Interviewer: We are looking at a minibinder against MraW, an S-adenosyl-methyltransferase from Bacilli.

The target sequence is: MSAFEDSIEQAIELVKVDGRISVITFHSLEDRLCKQVFQEYEKGPEVPRGLPVIPEAYTPKLKRVNRKPITATEEDLDDNNRARSAKLRVAEILK

The starting design is: MDKEILKLFKKFLEFLVKEAKEQGISKYEVAAELIAEALRKDEIKESDPKNVGPEYAMIFFVPDEEDPENGKMVYYLIWSDENGKLYFKRFKQ

Structure prediction before any mutation:
């Protein structure tokens, strides 16, 4: 797992329940890795077969606030020189 | 979407683009300078995160100038309290 991915996972452990994590990336690789980390934590642990009810330990750690990255647009920025490559992904900590 | 997080994102991007163009440096370097300047102006305070989290935390990444050859990154976790006071924590890998 890359250093970028590890850093996001460390931040996930620091934000309390009901808190939100906003990740700003400036390259497509970073955005892709951030998406993958959020997806893994949103999926949660693999549930053992045969359980009649899903235990709390198997529920997701976070949920994504936006599934598609928020990008800079002319409406989001004041001037001609915009940060067109920047993307924002937000997740909420559930437990 | 949290309105405060989106507003901060827009202001942050506007400043980064302008400064990077004017100074001829990367957006990552501008971001690191923003934190340093805000700290000097007492507009942000270094603090340890606690279990009482804010409505948001923001993360961005810069290369670690002290160990650039290993591809190490430094990230900044930035958050606000209910009054809008900003805090940050710097982490190395």
């Amino acid at each position: 797992m890359s250093a970028f991915e590890d850093s996001i996972e460390q931040a996930i452990e620091l934000v309390k329940v009901d808190g939100r994590i906003s990740v700003i990336t400036f390259h497509s690789l970073e955005d892709r890795l951030c998406k993958q980390v959020f997806q893994e934590y949103e999926k949660g642990p693999e549930v053992p077969r045969g359980l009649p009810v899903i235990p709390e330990a198997y529920t997701p750690k976070l949920k994504r606030v936006n599934r598609k990255p928020i990008t800079a647009t002319e409406e989001d920025l004041d001037d001609n020189n915009r940060a067109r490559s920047a993307k924002l992904r937000v997740a909420e900590i559930l437990k | 979407m949290d309105k405060e997080i989106l507003k901060l994102f827009k202001k942050f991007l506007e400043f980064l683009v302008k400064e990077a163009k004017e100074q001829g440096i990367s957006k990552y370097e501008v971001a690191a300078e923003l934190i340093a300047e805000a700290l000097r102006k007492d507009e942000i305070k270094e603090s340890d995160p606690k279990n009482v989290g804010p409505e948001y935390a923001m993360i961005f990444f810069v290369p670690d100038e002290e160990d650039p050859e290993n591809g190490k990154m430094v990230y900044y976790l930035i958050w606000s309290d209910e009054n809008g006071k900003l805090y940050f924590k710097r982490f190395k890998q």

How does it sit on the target?

Designer: The prediction finds no reliable placement for it. All structures and outcomes here come from computation, with nothing measured experimentally.

Interviewer: In what direction, if any, would I59A, in the binder's second strand, move binding?

Designer: Downward, by prediction, so the start remains the running best. Alanine removes much of a hydrophobic side chain, but neither version docks reliably, so contacts cannot explain the drop.

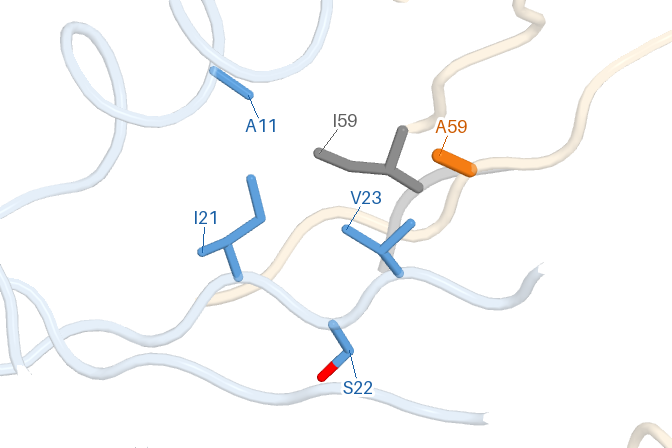
I59A, with the old side chain gray, the new one orange, and target Ala11, Ile21, Ser22 and Val23 blue. Each close-up shows one of several predicted models, with close polar atoms joined by dashes; only those that persist from model to model count as bonds in the text.

Interviewer: Is a candidate with K10R and K21T in the first helix, plus G53N in a loop, worth synthesizing for tighter binding?

Designer: Probably not; predicted binding is about the same. The placement stays uncertain, and the substitutions are dropped.

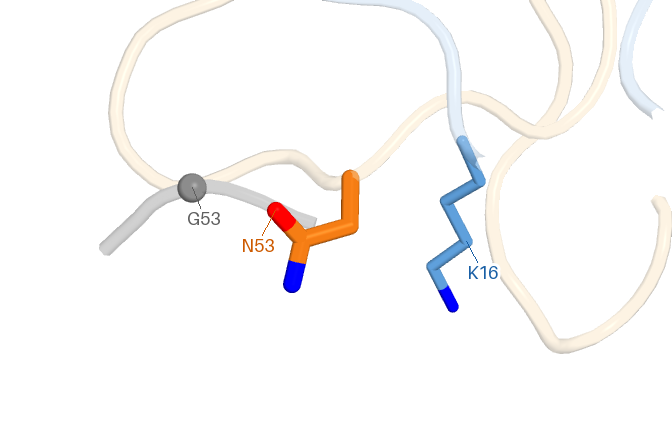
G53N near target Lys16, with the old binder laid onto the new pose.

Interviewer: Do E14Y in the first helix, Y28T in the second and V52E in a loop push affinity up or down?

Designer: Neither, the prediction suggests. There is still no dependable interface to interpret, and we keep the start.

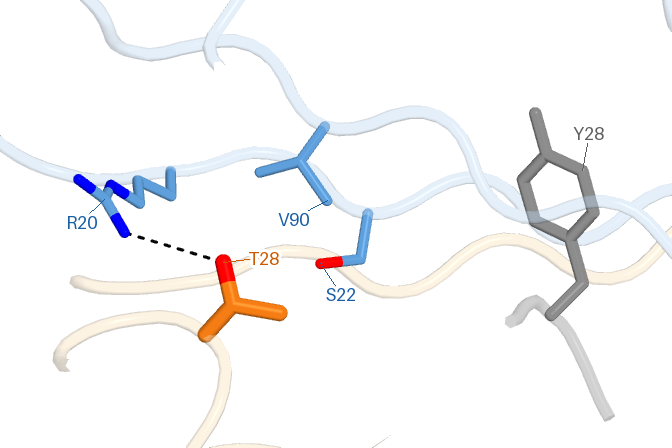
Y28T with target Arg20, Ser22 and Val90, the old binder overlaid on the new pose.

Interviewer: Would you expect I59L to help the binder engage?

Designer: No, modelled engagement seems unaffected, so it is not kept. Leucine preserves the hydrophobic bulk that alanine loses, which may explain their different outcomes, though there is no trustworthy pose to check.

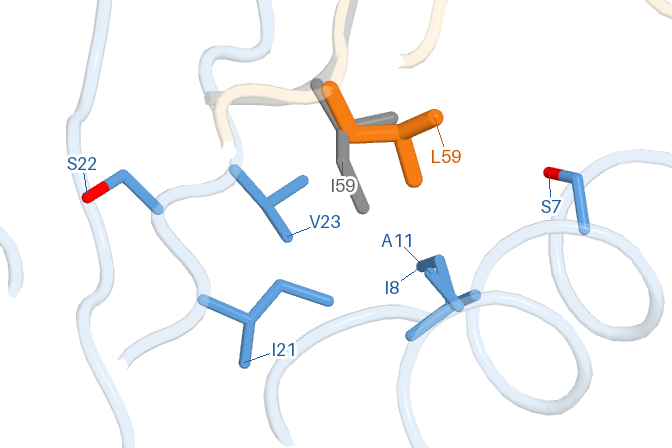
I59L among target Ser7, Ile8, Ala11 and Val23.

Interviewer: Which way would K27I, in the second helix, move binding?

Designer: Upward, by prediction, and this becomes the running best. The binder now takes a definite position, with its Ile27 against target Phe26, Arg82 and Ala83. Isoleucine plausibly suits the aromatic ring and the nonpolar stem of the arginine, whereas lysine would bring one positive charge toward another.

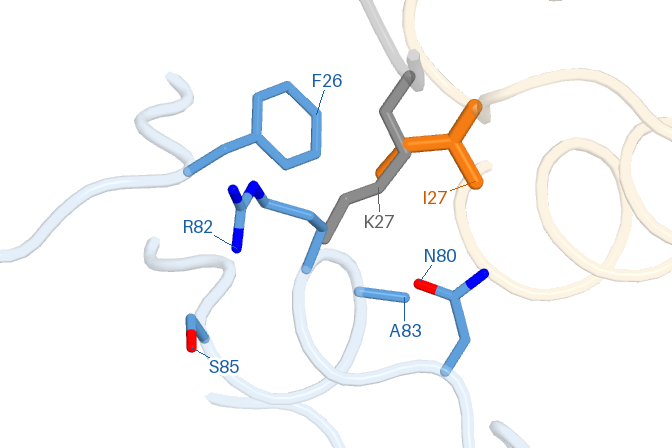
K27I beside target Phe26, Arg82 and Ala83.

Interviewer: Is it worth adding I5D and K10I in the first helix, with P54G in a loop?

Designer: Likely yes; predicted binding improves, and all three join the running best. Binder Ile5 only grazes target Arg20, Leu88 and Val90, while Asp5 forms a salt bridge with Arg20. Binder Lys10 brushes target Ala72, while Ile10 rests against it and Glu74. Binder Gly54 gives up proline's packing on target Leu14 and Val15 but retains the backbone hydrogen bond to Lys16, and binder Asn51 picks up target Glu13 and Leu14. No single substitution can take the credit.

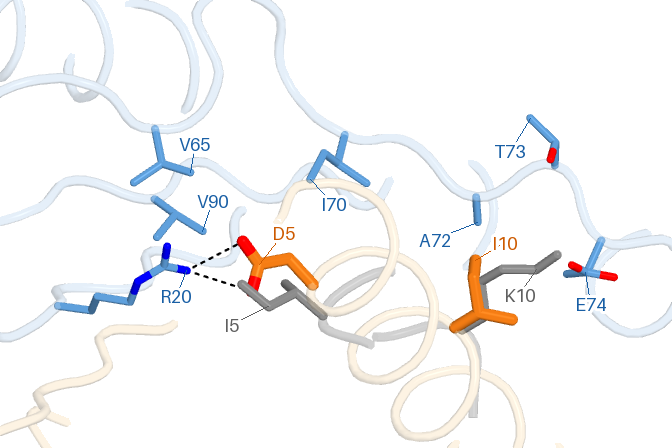
I5D and K10I with target Arg20, Ala72 and Glu74.

Interviewer: What is your opinion of D2W, near the binder's amino terminus, with D5N and G54Q: affinity up or down?

Designer: Far down, as computed, and none is kept. In the running best, Asp2 skims target Val65, Asp5 pairs with target Arg20 and Gly54 bonds to target Lys16. This candidate has no reliable placement. Losing the charge at position 5 may contribute, but that is not isolated.

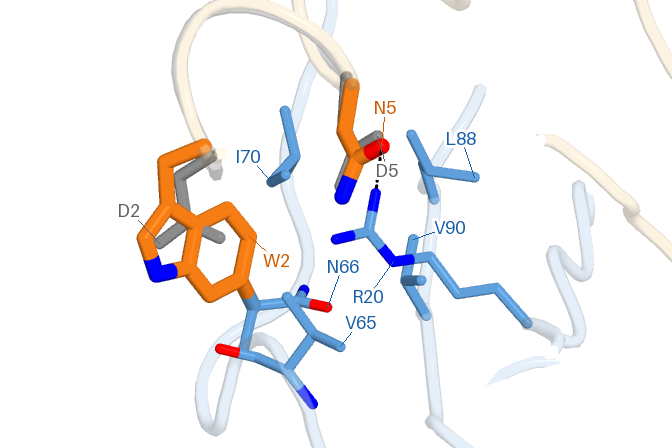
D5N and D2W with target Arg20, Val65 and Ile70.

Interviewer: Should E55W in the loop, with A57M and I59L in the following strand, help engagement?

Designer: No, they are predicted to hinder it severely, so the running best stands. Its Glu55, Ala57 and Ile59 form backbone hydrogen bonds along target Arg20, Ser22 and Ile24, pairing strand with strand. Glu55 also makes a salt bridge to target Lys16. With all three replaced, the binder no longer docks convincingly, though I cannot apportion blame.

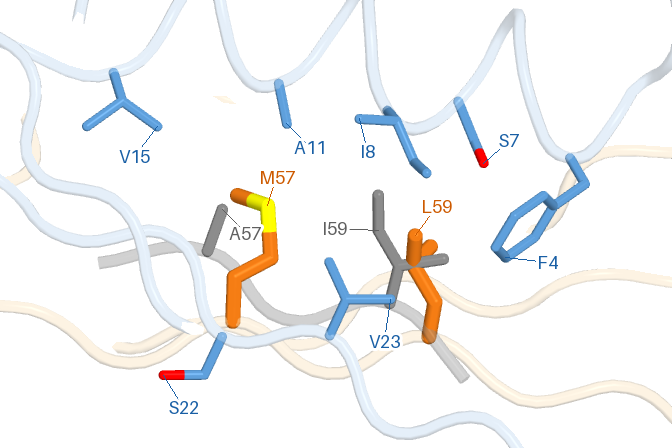
I59L and A57M with target Ile8, Ala11, Ser22 and Val23.

Interviewer: Where would D5M, A57F and M58H take binding?

Designer: Sharply downward in the prediction, so they are discarded. Binder Met5 has no lasting contact to replace the salt bridge with target Arg20. Binder Phe57 keeps its backbone bonds but meets target Val15 instead of Ala11. Binder His58 trades methionine's packing on target Ile24 for packing and a hydrogen bond at Ser22. Binder Phe9 also loses target Ala86 and Lys87. The new contacts apparently do not repay the losses.

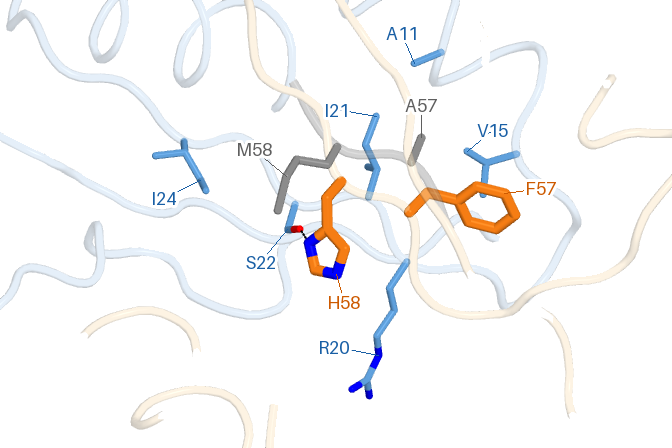
A57F and M58H with target Ala11, Val15, Ser22 and Ile24.

Interviewer: Is L13Q, alone in the first helix, worth making?

Designer: No, it is predicted to bind far worse, and leucine stays. Binder Leu13 nestles against target Leu77 and Ala86, whereas glutamine lies against Ala72. Binder Phe9 and Ile10 lose contacts too. I infer that a polar amide suits this hydrophobic patch poorly, and that leucine helps seat the helix.

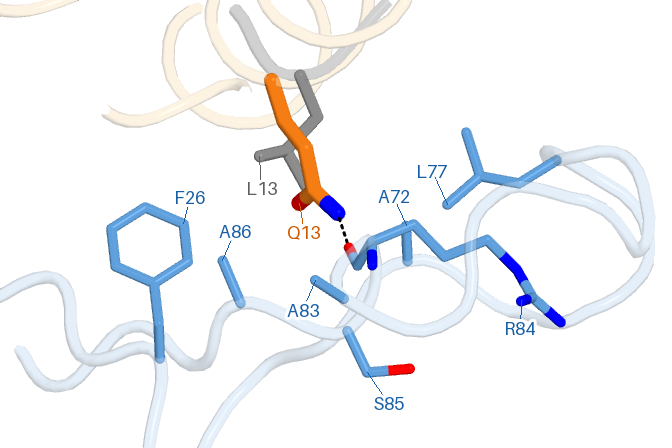
L13Q with target Ala72, Leu77 and Ala86.

Interviewer: Do D2Q, I27Y and E55W raise or lower affinity?

Designer: They lower predicted affinity and are not kept. Neither binder Gln2 nor Tyr27 holds a steady contact, so isoleucine's packing on target Phe26, Arg82 and Ala83 is gone. Binder Trp55 still touches target Lys16 and bonds to the Arg20 backbone, but cannot form the salt bridge. Either loss could matter.

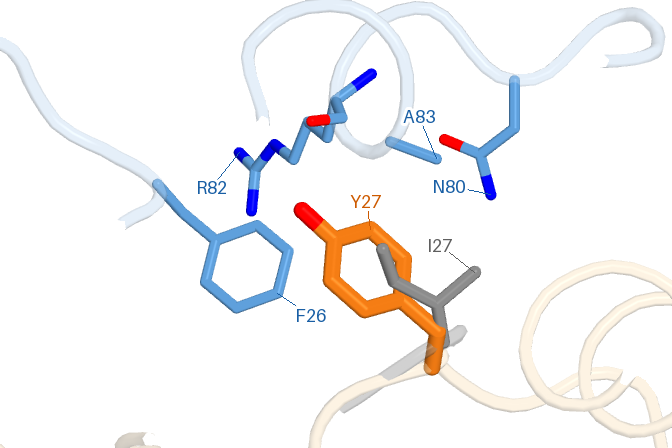
I27Y with target Phe26, Arg82 and Ala83.

Interviewer: Would you expect help from E14Y, with F61Y in the second strand and Y75R in the third?

Designer: No, modelled engagement is much worse, and the running best holds. Binder Tyr14 packs against target Asp76 and Leu77, replacing a glutamate close to the acidic Glu74 and Asp76, which looks sensible. Binder Arg75 keeps target Ala3 and adds Phe4. However, binder Tyr61 keeps target Phe4 while losing Glu30, and binder Phe9, Ile10 and Ile27 all shed packing. These mixed changes single out no cause.

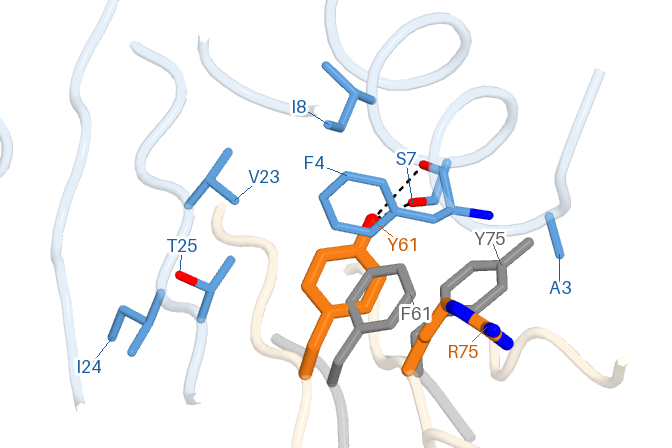
F61Y and Y75R with target Ala3, Phe4 and Ser7.

Interviewer: In what direction would Y75N alone move binding?

Designer: Downward, by prediction, so tyrosine stays. Binder Tyr75 leans on target Ala3, while asparagine hydrogen-bonds to Ser7. The binder shifts, gaining some contacts elsewhere, but its Phe9 leaves target Ile70, Thr71 and Ala86. The ring may help maintain an orientation that suits the first helix.

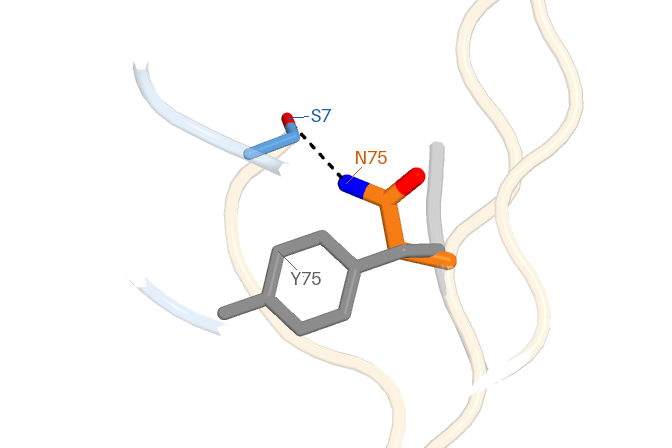
Y75N and target Ser7, with the old binder laid onto the new pose.

Interviewer: Is a candidate with M58N, I59W and, at the binder's tail, Q93T worth synthesizing?

Designer: No, predicted binding is far weaker, and it is set aside. Beforehand, binder Met58 covers target Ile24, binder Ile59 fits among target Ser7, Ile8 and Val23, and binder Gln93 hardly reaches target Ala3. Afterward, no dependable pose remains. Tryptophan may crowd the paired strands, although it is not tested alone.

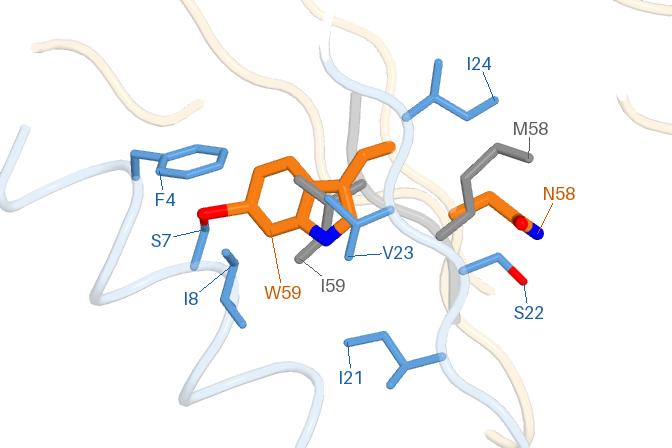
I59W and M58N with target Ser7, Ile8, Val23 and Ile24.

Interviewer: Does F61P push affinity up or down?

Designer: Up, as computed, making it the running best. Binder Phe61 contacts target Phe4 and Glu30, while Pro61 settles against Ile24 and Phe26. Binder Leu77 gains target Gln10, and binder Phe91 gains target Ala3 and Asp6, although binder Ile27 and Asn51 lose contacts. Proline often disrupts strands, but here it lies beyond the backbone bonds to the target, and its compact ring may let the sheet sit closer.

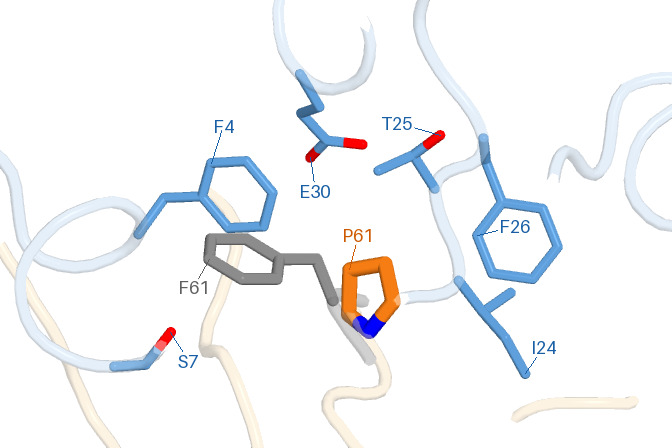
F61P with target Phe4, Ile24, Phe26 and Glu30.

Interviewer: Would D2L and Q93F, with F91Y in the fourth strand, help engagement?

Designer: No, predicted engagement is about the same, so they are not adopted. Binder Leu2 packs against target Val65, Asn66 and Ile70, where aspartate only grazes Val65, but binder Met1 loses Val65, perhaps offsetting that. Binder Tyr91 keeps phenylalanine's partners, and position 93 stays peripheral.

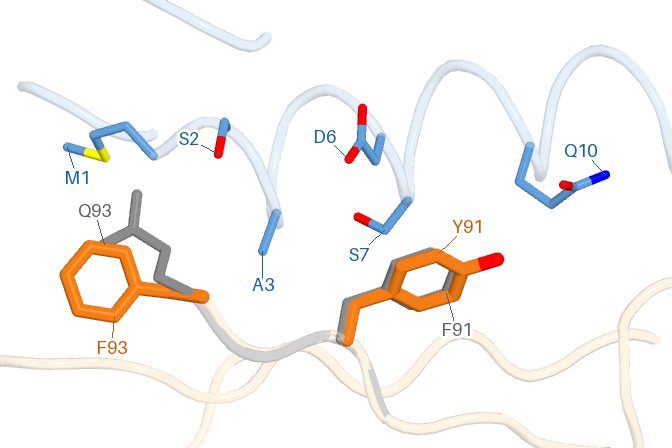
F91Y and Q93F with target Ala3, Asp6, Ser7 and Gln10.

Interviewer: Which design comes out best overall?

Designer: The one carrying K27I, I5D, K10I, P54G and F61P. It has a confidently modelled interface and is predicted to bind far better than the start.

Its sequence is: MDKEDLKLFIKFLEFLVKEAKEQGISIYEVAAELIAEALRKDEIKESDPKNVGGEYAMIFPVPDEEDPENGKMVYYLIWSDENGKLYFKRFKQ

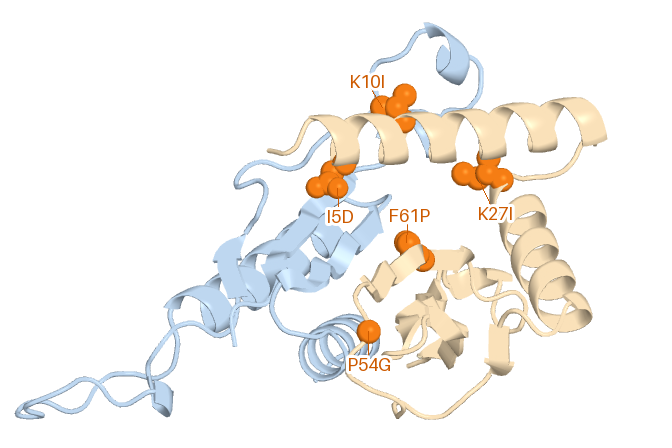
The whole final complex, with the target pale blue, the binder pale orange and side chains that differ from the start as orange spheres.

Interviewer: What does this target want from a binder?

Designer: The predictions favor a strand paired with target Arg20 through Ile24, with a medium hydrophobic side chain at binder position 59 and proline at 61. They also favor nonpolar packing from the helices: binder Phe9 on target Ile70 and Ala86, binder Leu13 on target Leu77 and Ala86, and binder Ile27 on target Phe26 and Arg82. The binder's aromatic Tyr75 and Phe91 cover the target's first helix. Its acidic Asp5 and Glu55 meet target Arg20 and Lys16, though the evidence for both comes from grouped substitutions.

The predictions disfavor glutamine at binder position 13, lysine at 27, alanine at 59 and asparagine at 75. Combinations that remove those salt bridges or add bulk at 57 or 59 also fare poorly, and a new hydrogen bond does not appear to make up for lost hydrophobic packing.